Target, a bacterial DUF4160 domain-containing protein: MPTVKNISSPYRFFFYSFDCNEPMHVHVQRERMACKFWLEPIALSKNHGFTSKELNTIREIIYNNRNKIVEAWHEHCGEASRSEN

Starting antibody Fv (its residues are tagged HC or LC for heavy or light chain and numbered sequentially along each; untagged residues are the target's): VH: DVQLQESGPSLVKPSQTLSLTCSVTGDSSSFPDASWIRKFPGNRLEYMGYVYDDGRPYYNPSLKSRISITRDTSKNQYYLDLNSVTTEDTATYYCANHFFYYWGQGTLVTVSA VL: DIVLTQSPATLSVTPGNSVSLSCRASQSIYDDLHWYQQKSHESPRLLIKYADELASGIPSRFRGRGRGTRFRLSINSVETEDFGMYFCQQLHRYPFTFGGGTKLEIK

Predicted complex (target, then binder):
């Protein structure tokens, strides 16, 4: 999975192959738990097994690292946007 | 705790469709996707694709339009269909979860006339 | 597709000695590389996540290093249970790909 680098946390932030056809978002994983957050605005889309407290922690990490996550999104999806240029 | 188990026929004739099931047990509510991987004789591994929990798949271009990966959420099962098989599709087939932390035990499928 | 080249194909070692296995990518994959062990008639076992993170339950004698295109798996003081096949996998771009494997065997 293409993973967002340099986020110091127990959670892994990553993208799927089809993500580029949707509004900016990020997938989050720890162990067997996963969720999806939109980035504009930051909001929960889907949750698989995280508790409410864990989701609040994840939202804060996303907020504090939004620029890195947005940069990683554009790097992940840049091949599709290159065809426009 | 999550466990994966592949099931299906061990012998398939050329030109038929190979159909396999991956059954997930344990805490299946935390399992947002499943992948299929195969290992050929001679130890070559190939990533075949995945299906996400909303039903959208990804397929390795090497398999073109021969592959279908689907999910039945009510049964916690994932399915692999590989059409028009040849003897070159003889392999051990594995299902695995997100980030490949959990793998099934694998099932050998032989394609033979 | 990103090609992973593993070397050597076979590595013979006396238990108690240390070894190092190589995986090279055809283009930069940052640290998006997993290492697996697979013994006969078993499924792959995840050893190392993302180049250098030890997977849960894996002995500390296993160590991964690398970034970009060159990666290594080290096994300090090889034990008899360590013999088998070792594969690298890249998770940087779809489709994910595997190396051809290194067979670790008793000398």
């Amino acid at each position: 999975m293409p993973t967002v680098k340099n986020i110091s946390s127990p959670y892994r932030f990553f993208f799927y192959s089809f993500d580029c056809n949707e509004p900016m978002h990020v997938h989050v994983q720890r162990e067997r738990m996963a969720c999806k957050f939109w980035l504009e605005p930051i909001a929960l889309s889907k949750n698989h097994g995280f508790t409410s407290k864990e989701l609040n922690t994840i939202r804060e990490i996303i907020y504090n690292n939004r620029n890195k996550i947005v940069e990683a999104w554009h790097e992940h999806c840049g091949e599709a946007s290159r065809s426009e240029n | 705790d999550v466990q994966l188990q592949e099931s299906g026929p061990s012998l398939v004739k050329p030109s038929q469709t190979l159909s396999l099931t991956c059954s997930v047990t344990g805490d299946s509510s935390s399992f947002p996707d499943a992948s299929w991987i195969r290992k050929f004789p001679g130890n070559r591994l190939e990533y075949m694709g995945y299906v996400y929990d909303d039903g959208r798949p990804y397929y390795n271009p090497s398999l073109k339009s021969r592959i279908s990966i689907t999910r039945d959420t009510s049964k916690n099962q994932y399915y692999l269909d590989l059409n028009s098989v040849t003897t070159e599709d003889t392999a051990t087939y594995y299902c695995a979860n997100h980030f490949f932390y959990y793998w099934g035990q694998g099932t050998l499928v032989t394609v033979s006339a | 597709d990103i090609v992973l080249t593993q070397s050597p194909a076979t590595l013979s070692v006396t238990p108690g000695n240390s070894v190092s296995l190589s995986c090279r990518a055809s283009q930069s994959i940052y640290d998006d590389l997993h290492w697996y062990q697979q013994k006969s008639h078993e499924s792959p076992r995840l050893l190392i996540k993302y180049a250098d993170e030890l997977a849960s339950g894996i002995p500390s004698r296993f160590r991964g290093r690398g970034r970009g295109t060159r990666f290594r798996l080290s096994i300090n003081s090889v034990e008899t249970e360590d013999f088998g096949m070792y594969f690298c996998q890249q998770l940087h771009r779809y489709p994910f790909t595997f190396g051809g494997g290194t067979k670790l065997e008793i000398k």

All structures and outcomes here come from computer predictions and comparisons between them, not from measurements.

## Mutant 1

HC Ser30 rests against target Arg32, HC Phe99 against Met1, Phe14 and Gln29, and LC Asp32 forms a salt bridge with Lys5. What happens with proline in place of HC Ser30, glycine in place of HC Phe99 and arginine in place of LC Asp32?

Prediction: Computed binding goes down, and the starting design remains the current lead. The mutant has no reliable pose. Losing an aromatic ring and putting positive charge beside Lys5 are both plausible causes.

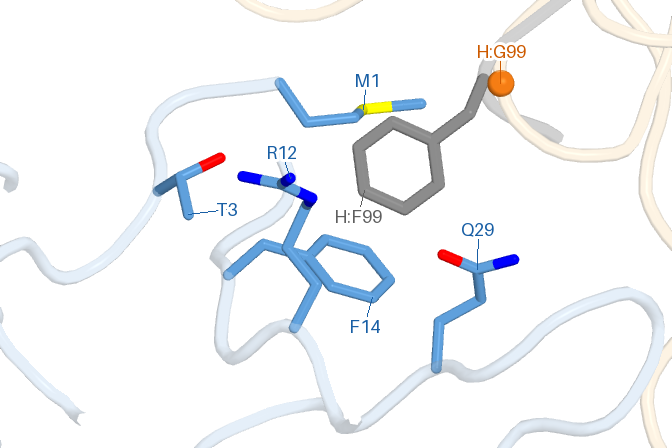
Glycine in place of HC Phe99, overlaid on the earlier pose near Met1, Phe14 and Gln29, with the old side chain gray, the new orange and target residues blue. The close-ups each come from a single predicted structure, whose polar contacts are dashed; the text counts only contacts that most of the models share.

## Mutant 2

HC Tyr101 grazes Gln29 and Glu31, LC Tyr50 lies against Arg12, and LC Leu91 shares a backbone hydrogen bond with Met1. How do asparagine in place of HC Tyr101, arginine in place of LC Tyr50 and glutamate in place of LC Leu91 fare?

Prediction: Predicted binding is weaker, with an uncertain placement. An aromatic ring can stack on Arg12, whereas another arginine may repel it.

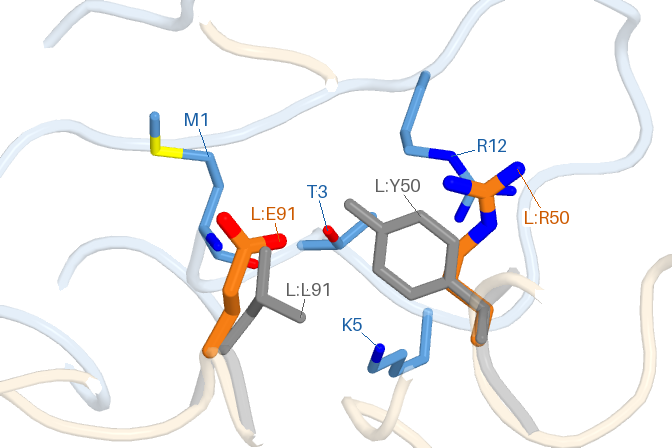
LC Arg50 and LC Glu91, overlaid on the earlier pose near Met1 and Arg12.

## Mutant 3

HC Arg56 contacts Phe18 and pairs with Glu22, LC Asp31 pairs with Lys5, and LC Arg93 has no lasting contact. What follows from proline in place of HC Arg56, arginine in place of LC Asp31 and serine in place of LC Arg93?

Prediction: The modelled interaction gets weaker, and no clear pose emerges. Proline cannot pair with Glu22, and the new arginine may be repelled by Lys5.

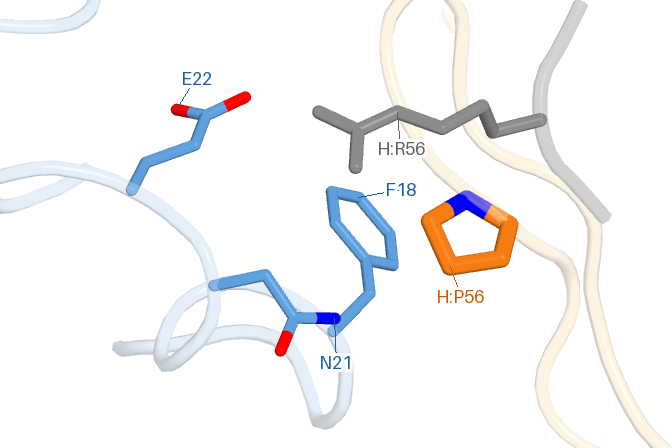
Proline in place of HC Arg56, with Phe18 and Glu22.

## Mutant 4

HC Ser30 meets Arg32, LC His92 brushes Pro2, and LC Tyr94 sits against Pro2, Tyr16 and Ser17. What about threonine in place of HC Ser30, arginine in place of LC His92 and aspartate in place of LC Tyr94?

Prediction: Computed binding goes up, and this becomes the current lead. LC Arg92 lies against Pro2 and hydrogen-bonds to the Thr3 backbone, despite nearby Lys5. LC Asp94 hydrogen-bonds to Ser17, which loses its bonds to HC Tyr50, while HC Thr30 makes only glancing contacts. Elsewhere, LC Asp32 bonds to Thr3 and LC Lys49 pairs with Glu31. A better polar fit around the target's N-terminus may explain the gain.

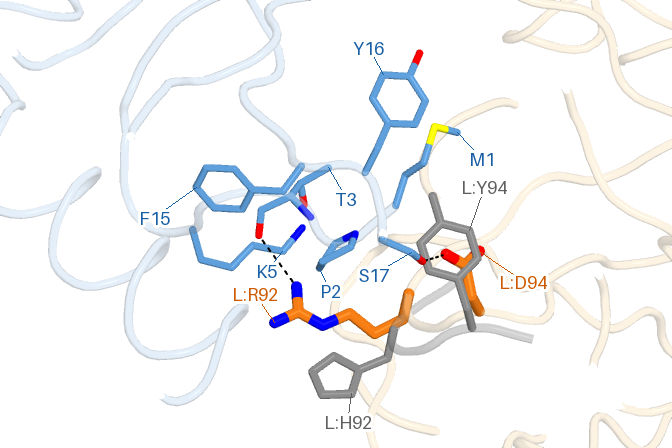
LC Asp94 and LC Arg92, with Pro2, Thr3, Lys5 and Ser17.

## Mutant 5

HC Phe100 has no regular contact, HC Tyr101 now leans on Glu31, and LC Tyr30 on Lys5. What is the effect of methionine in place of HC Phe100, aspartate in place of HC Tyr101 and asparagine in place of LC Tyr30?

Prediction: Predicted binding is much weaker, and the pose is unresolved. Three rings go at once, and the aspartate probably faces repulsion from Glu31.

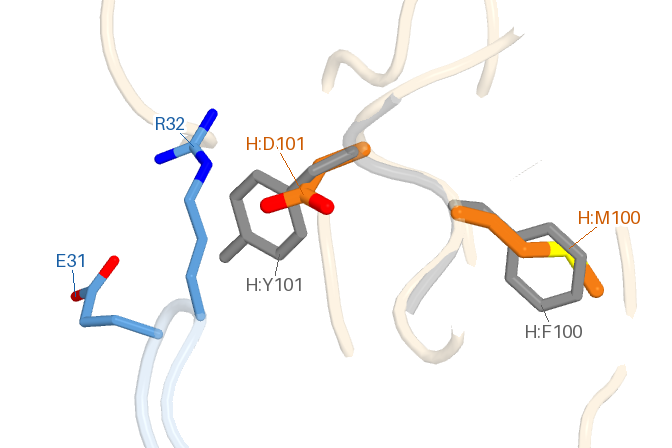
HC Asp101 and HC Met100, overlaid on the earlier pose near Glu31 and Arg32.

## Mutant 6

LC Glu53 pairs with Arg12, LC Arg92 holds Pro2 and Thr3, and LC Phe96 touches Met1. What comes of glutamine in place of LC Glu53, methionine in place of LC Arg92 and leucine in place of LC Phe96?

Prediction: This mutant is expected to be a weaker binder. LC Gln53 loses Arg12, LC Met92 makes only a backbone bond to Met1, and LC Leu96 hardly reaches Met1. A new salt bridge from HC Asp27 to Arg32 apparently cannot compensate.

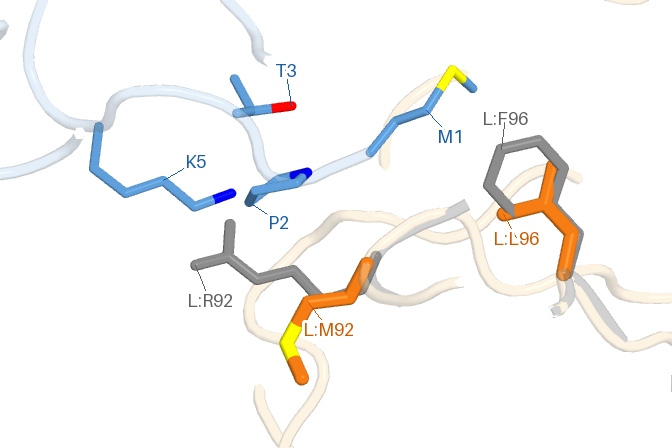
LC Met92 and LC Leu96, with Met1, Pro2 and Thr3.

## Mutant 7

HC Asp54 sits near the like-charged Glu22, HC Tyr102 lies against Arg32 and hydrogen-bonds to it, and LC Asp94 bonds to Ser17. How do tyrosine in place of HC Asp54, threonine in place of HC Tyr102 and isoleucine in place of LC Asp94 fare?

Prediction: Computed binding goes down sharply, leaving no dependable pose. Any relief of repulsion is probably outweighed by disturbing the Arg32 and Ser17 contacts.

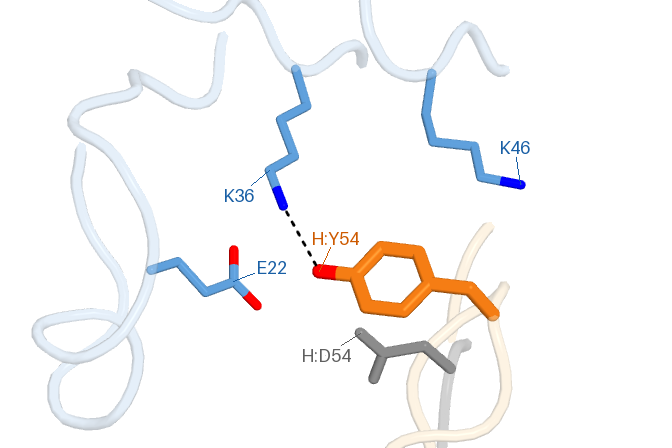
Tyrosine in place of HC Asp54, with Glu22, Lys36 and Lys46.

## Mutant 8

HC Ser29 skims His48, HC Pro32 rests on it, and HC Asp54 neighbours Glu22. What happens with valine in place of HC Ser29, arginine in place of HC Pro32 and tyrosine in place of HC Asp54?

Prediction: The modelled interaction gets far weaker, with no settled arrangement. Arginine may be too long and too positive near His48 and Lys46, and the tyrosine may add crowding.

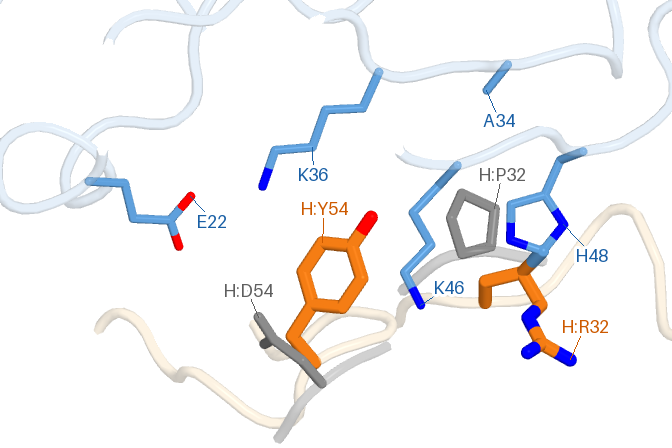
HC Tyr54 and HC Arg32, with Glu22, Lys46 and His48.

## Mutant 9

HC Ser29 skims His48, LC Tyr50 contacts Arg12 and now hydrogen-bonds to Gln29, and LC Ser56 has no stable contact. What about threonine in place of HC Ser29, leucine in place of LC Tyr50 and tryptophan in place of LC Ser56?

Prediction: Predicted binding is weaker, and the docking is doubtful. Leucine offers neither a flat ring for Arg12 nor a hydroxyl for Gln29, a likely cost.

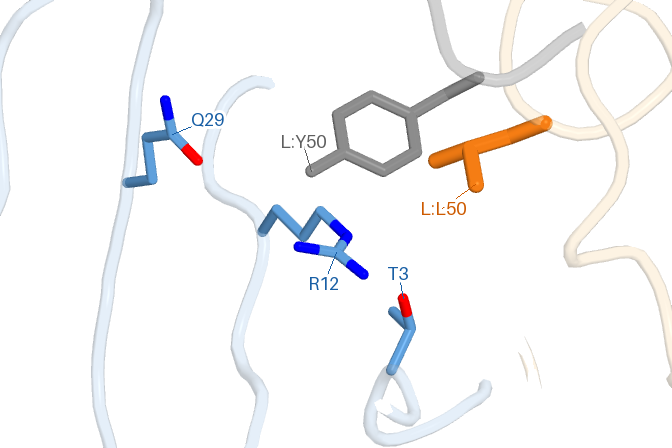
Leucine in place of LC Tyr50, with Arg12 and Gln29.

## Mutant 10

HC His98 touches Met1 and Tyr16, LC Arg92 holds Pro2 and Thr3, and LC Asp94 bonds to Ser17. What follows from glycine in place of HC His98, asparagine in place of LC Arg92 and methionine in place of LC Asp94?

Prediction: A much weaker binder is expected, and its pose is unclear. Asparagine lacks arginine's reach and methionine is a poor hydrogen-bond partner, so the hold on Thr3 and Ser17 may suffer.

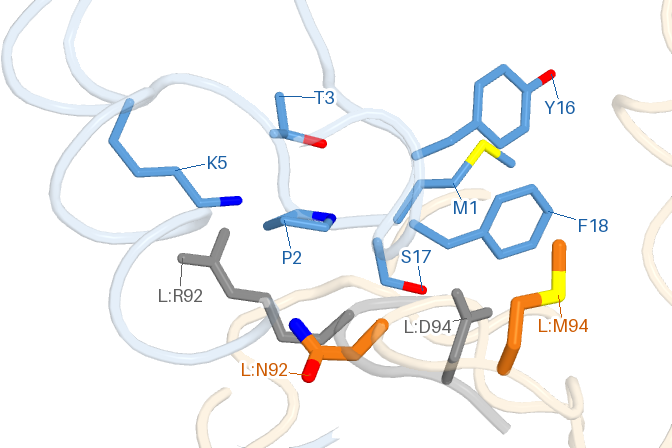
LC Asn92 and LC Met94, with Pro2, Thr3 and Ser17.

## Mutant 11

HC Tyr50 lies against Tyr16 and Phe18. HC Asp53 pairs with Lys46 and hydrogen-bonds to His48. HC Arg56 contacts Phe18 and pairs with Glu22, close to positive Lys36. What comes of phenylalanine in place of HC Tyr50, methionine in place of HC Asp53 and lysine in place of HC Arg56?

Prediction: Computed binding goes down steeply, with no trustworthy pose. Methionine, the least conservative mutation, is the likeliest cause, since it cannot pair with Lys46.

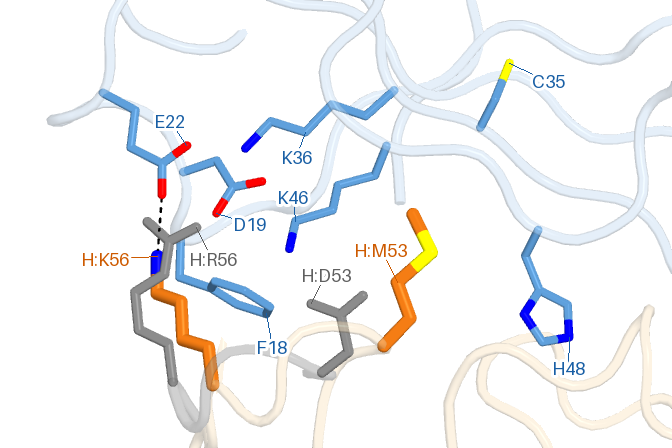
HC Met53 and HC Lys56, with Phe18, Glu22, Lys46 and His48.

## Mutant 12

HC Ser29 grazes His48, HC Phe99 rests on Phe14 and Gln29, and HC Tyr101 on Glu31. What is the effect of aspartate in place of HC Ser29, lysine in place of HC Phe99 and glutamate in place of HC Tyr101?

Prediction: Predicted binding is far weaker, and the complex cannot be placed reliably. A charge beside hydrophobic Phe14 and an acid beside Glu31 both seem poor matches.

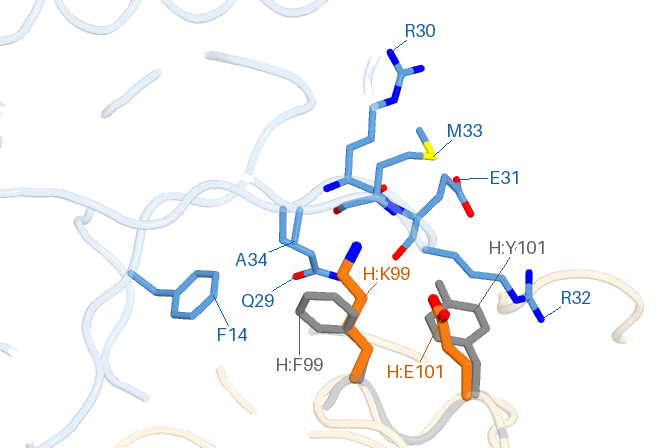
HC Lys99 and HC Glu101, overlaid on the earlier pose near Phe14, Gln29 and Glu31.

## Mutant 13

HC Arg56 meets Phe18 and Glu22 near Lys36, HC Pro57 brushes Phe18, and LC Asp31 now pairs with both Lys5 and Arg12. How do lysine in place of HC Arg56, threonine in place of HC Pro57 and leucine in place of LC Asp31 fare?

Prediction: The modelled interaction gets much stronger, making this the current lead. HC Lys56 keeps Phe18 and Glu22 without approaching Lys36, which suggests lysine was not the problem in mutant 11. The other two new residues make no lasting contact.

LC Asp32 and LC Glu53 also lose their salt bridges to Lys5 and Arg12. Meanwhile, LC Tyr30 gains contact with Thr3 and bonds to the Asn6 backbone, and LC Asp32 bonds to the Thr3 backbone. Less repulsion and a closer N-terminal fit may both contribute.

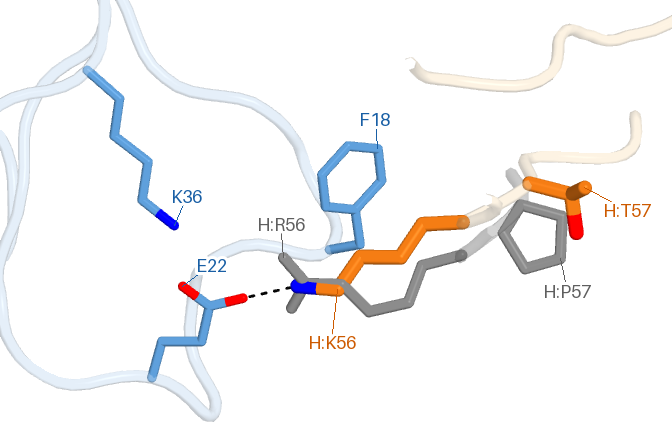
HC Lys56 and HC Thr57, with Phe18, Glu22 and Lys36.

## Mutant 14

HC Tyr52 contacts Tyr16, Phe18 and His27, hydrogen-bonding to the last. LC Tyr30 meets Thr3, Lys5 and Asn6, and LC Tyr50 bonds to Arg12 and Gln29. What happens with phenylalanine in place of HC Tyr52, histidine in place of LC Tyr30 and phenylalanine in place of LC Tyr50?

Prediction: Computed binding goes down markedly, and the pose is uncertain. All three positions keep a ring, so the missing hydroxyls probably matter.

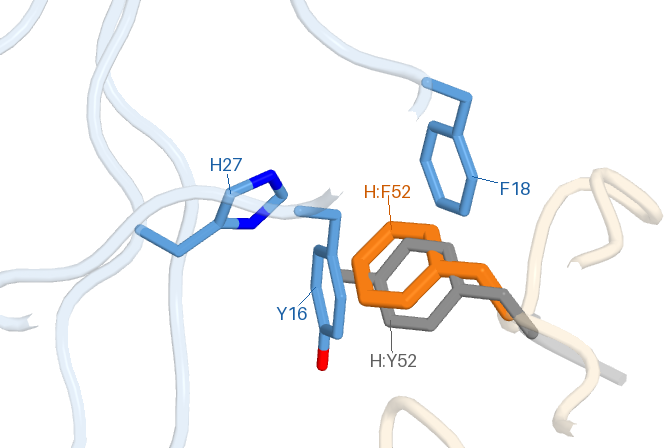
Phenylalanine in place of HC Tyr52, with Tyr16, Phe18 and His27.

## Mutant 15

HC His98 now has no consistent contact, LC Tyr50 engages Arg12 and Gln29, and LC Leu91 bonds to the Met1 backbone. What about asparagine in place of HC His98, tryptophan in place of LC Tyr50 and phenylalanine in place of LC Leu91?

Prediction: This is expected to be a far weaker binder, without a clear pose. Tryptophan probably cannot reproduce tyrosine's hydrogen bonds, and the larger rings may crowd the site.

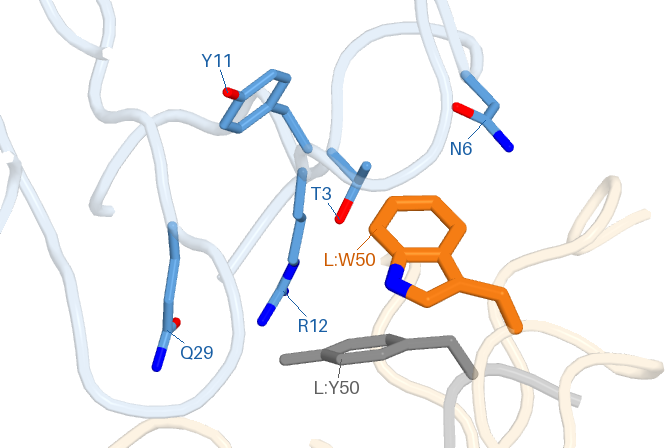
Tryptophan in place of LC Tyr50, with Arg12 and Gln29.

## Mutant 16

HC Tyr52 meets Tyr16, Phe18 and His27, HC Asp54 neighbours Glu22, and LC Asp94 bonds to Ser17. What follows from leucine in place of HC Tyr52, glycine in place of HC Asp54 and arginine in place of LC Asp94?

Prediction: Predicted binding is much weaker, with the placement in doubt. Leucine gives up aromatic packing and the His27 bond, and arginine may be too long beside Ser17.

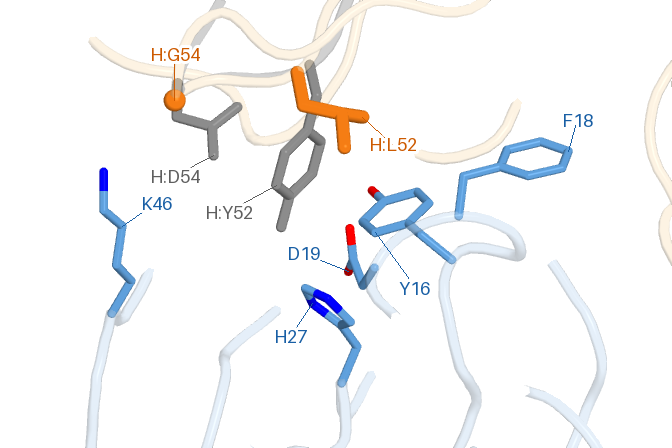
HC Leu52 and HC Gly54, with Tyr16, Phe18 and His27.

## Mutant 17

HC Asp33 has no regular contact, HC Tyr58 only skims Ser17, and LC Phe96 rests on Met1. What comes of valine in place of HC Asp33, alanine in place of HC Tyr58 and methionine in place of LC Phe96?

Prediction: Computed binding goes up, and this mutant takes over as the current lead. LC Met96 still rests on Met1, the other two positions contact the target much as before, and HC Phe99 loses a contact with Met1. The contacts do not explain the gain.

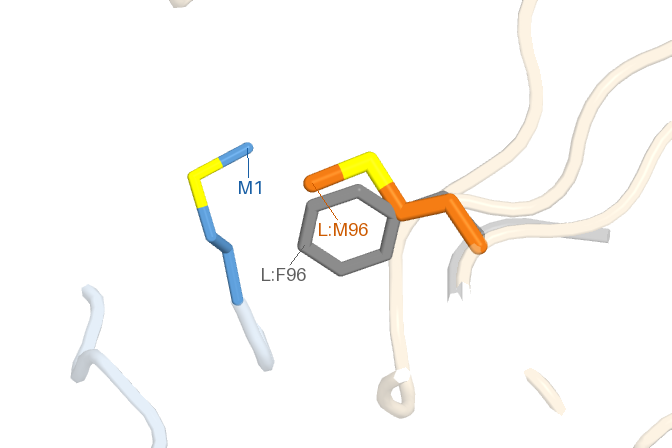
Methionine in place of LC Phe96, with Met1.

## Mutant 18

HC Ser29 and LC Asp52 make no lasting contact, while LC Leu91 bonds to the Met1 backbone. What is the effect of glycine in place of HC Ser29, serine in place of LC Asp52 and serine in place of LC Leu91?

Prediction: The modelled interaction gets far weaker. LC Ser91 keeps the backbone bond and the other two stay out of contact, so the contacts offer no explanation. The loops may lose internal support.

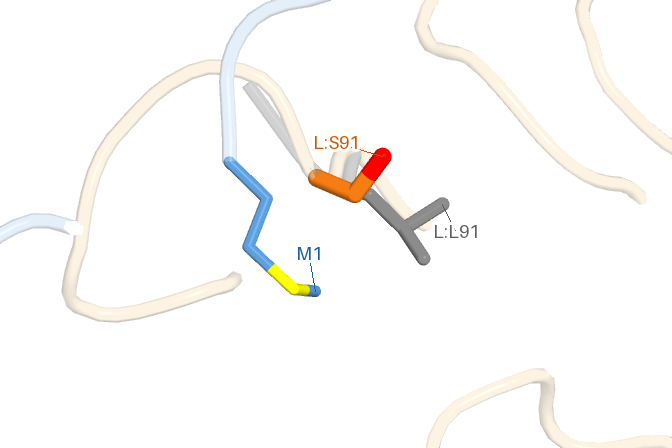
Serine in place of LC Leu91, with Met1.

## What the predictions favor

Mutant 17 is the best design, with a confidently modelled interface and far stronger predicted binding than the start. It carries HC Thr30, Val33, Lys56, Thr57 and Ala58, and LC Leu31, Arg92, Asp94 and Met96.

Its sequence: VH: DVQLQESGPSLVKPSQTLSLTCSVTGDSSTFPVASWIRKFPGNRLEYMGYVYDDGKTAYNPSLKSRISITRDTSKNQYYLDLNSVTTEDTATYYCANHFFYYWGQGTLVTVSA VL: DIVLTQSPATLSVTPGNSVSLSCRASQSIYLDLHWYQQKSHESPRLLIKYADELASGIPSRFRGRGRGTRFRLSINSVETEDFGMYFCQQLRRDPMTFGGGTKLEIK

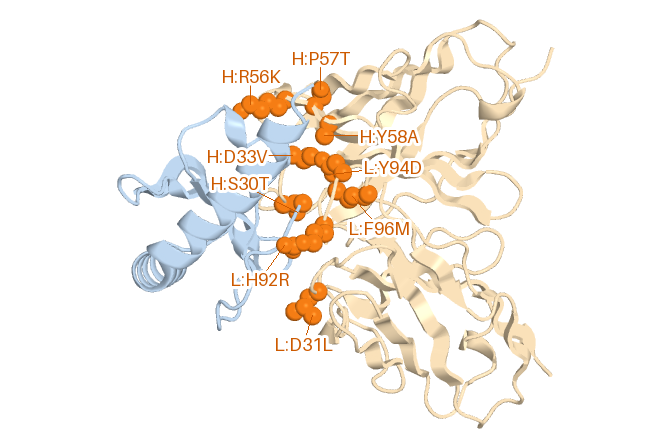
The final complex, with the target pale blue, the binder pale orange and side chains that differ from the start as orange spheres.

Because mutations came in groups, each preference is an inference. The predictions favor aromatic rings at the centre: HC Tyr50 and HC Tyr52 against Tyr16 and Phe18, and HC Phe99 against Phe14. They favor tyrosine where packing and hydrogen bonding combine: LC Tyr50 at Arg12 and Gln29, HC Tyr101 at Gln29 and Glu31, HC Tyr102 at Arg32, and LC Tyr30 along Thr3 to Asn6.

Around the target's N-terminus, they favor LC Leu91 and LC Met96 at Met1, with LC Arg92 and LC Asp32 bonding to Thr3. Elsewhere, they favor small acids at LC Asp94 for Ser17 and HC Asp53 for Lys46 and His48, compact HC Pro32 at His48, and HC Lys56 for Glu22.

They disfavor stripping those rings or hydroxyls, placing acids beside Glu31, and adding arginine at LC positions 31, 32 or 50, facing Lys5 and Arg12. Salt bridges to those two basic residues appear dispensable when the binder instead hydrogen-bonds to the target's N-terminal backbone.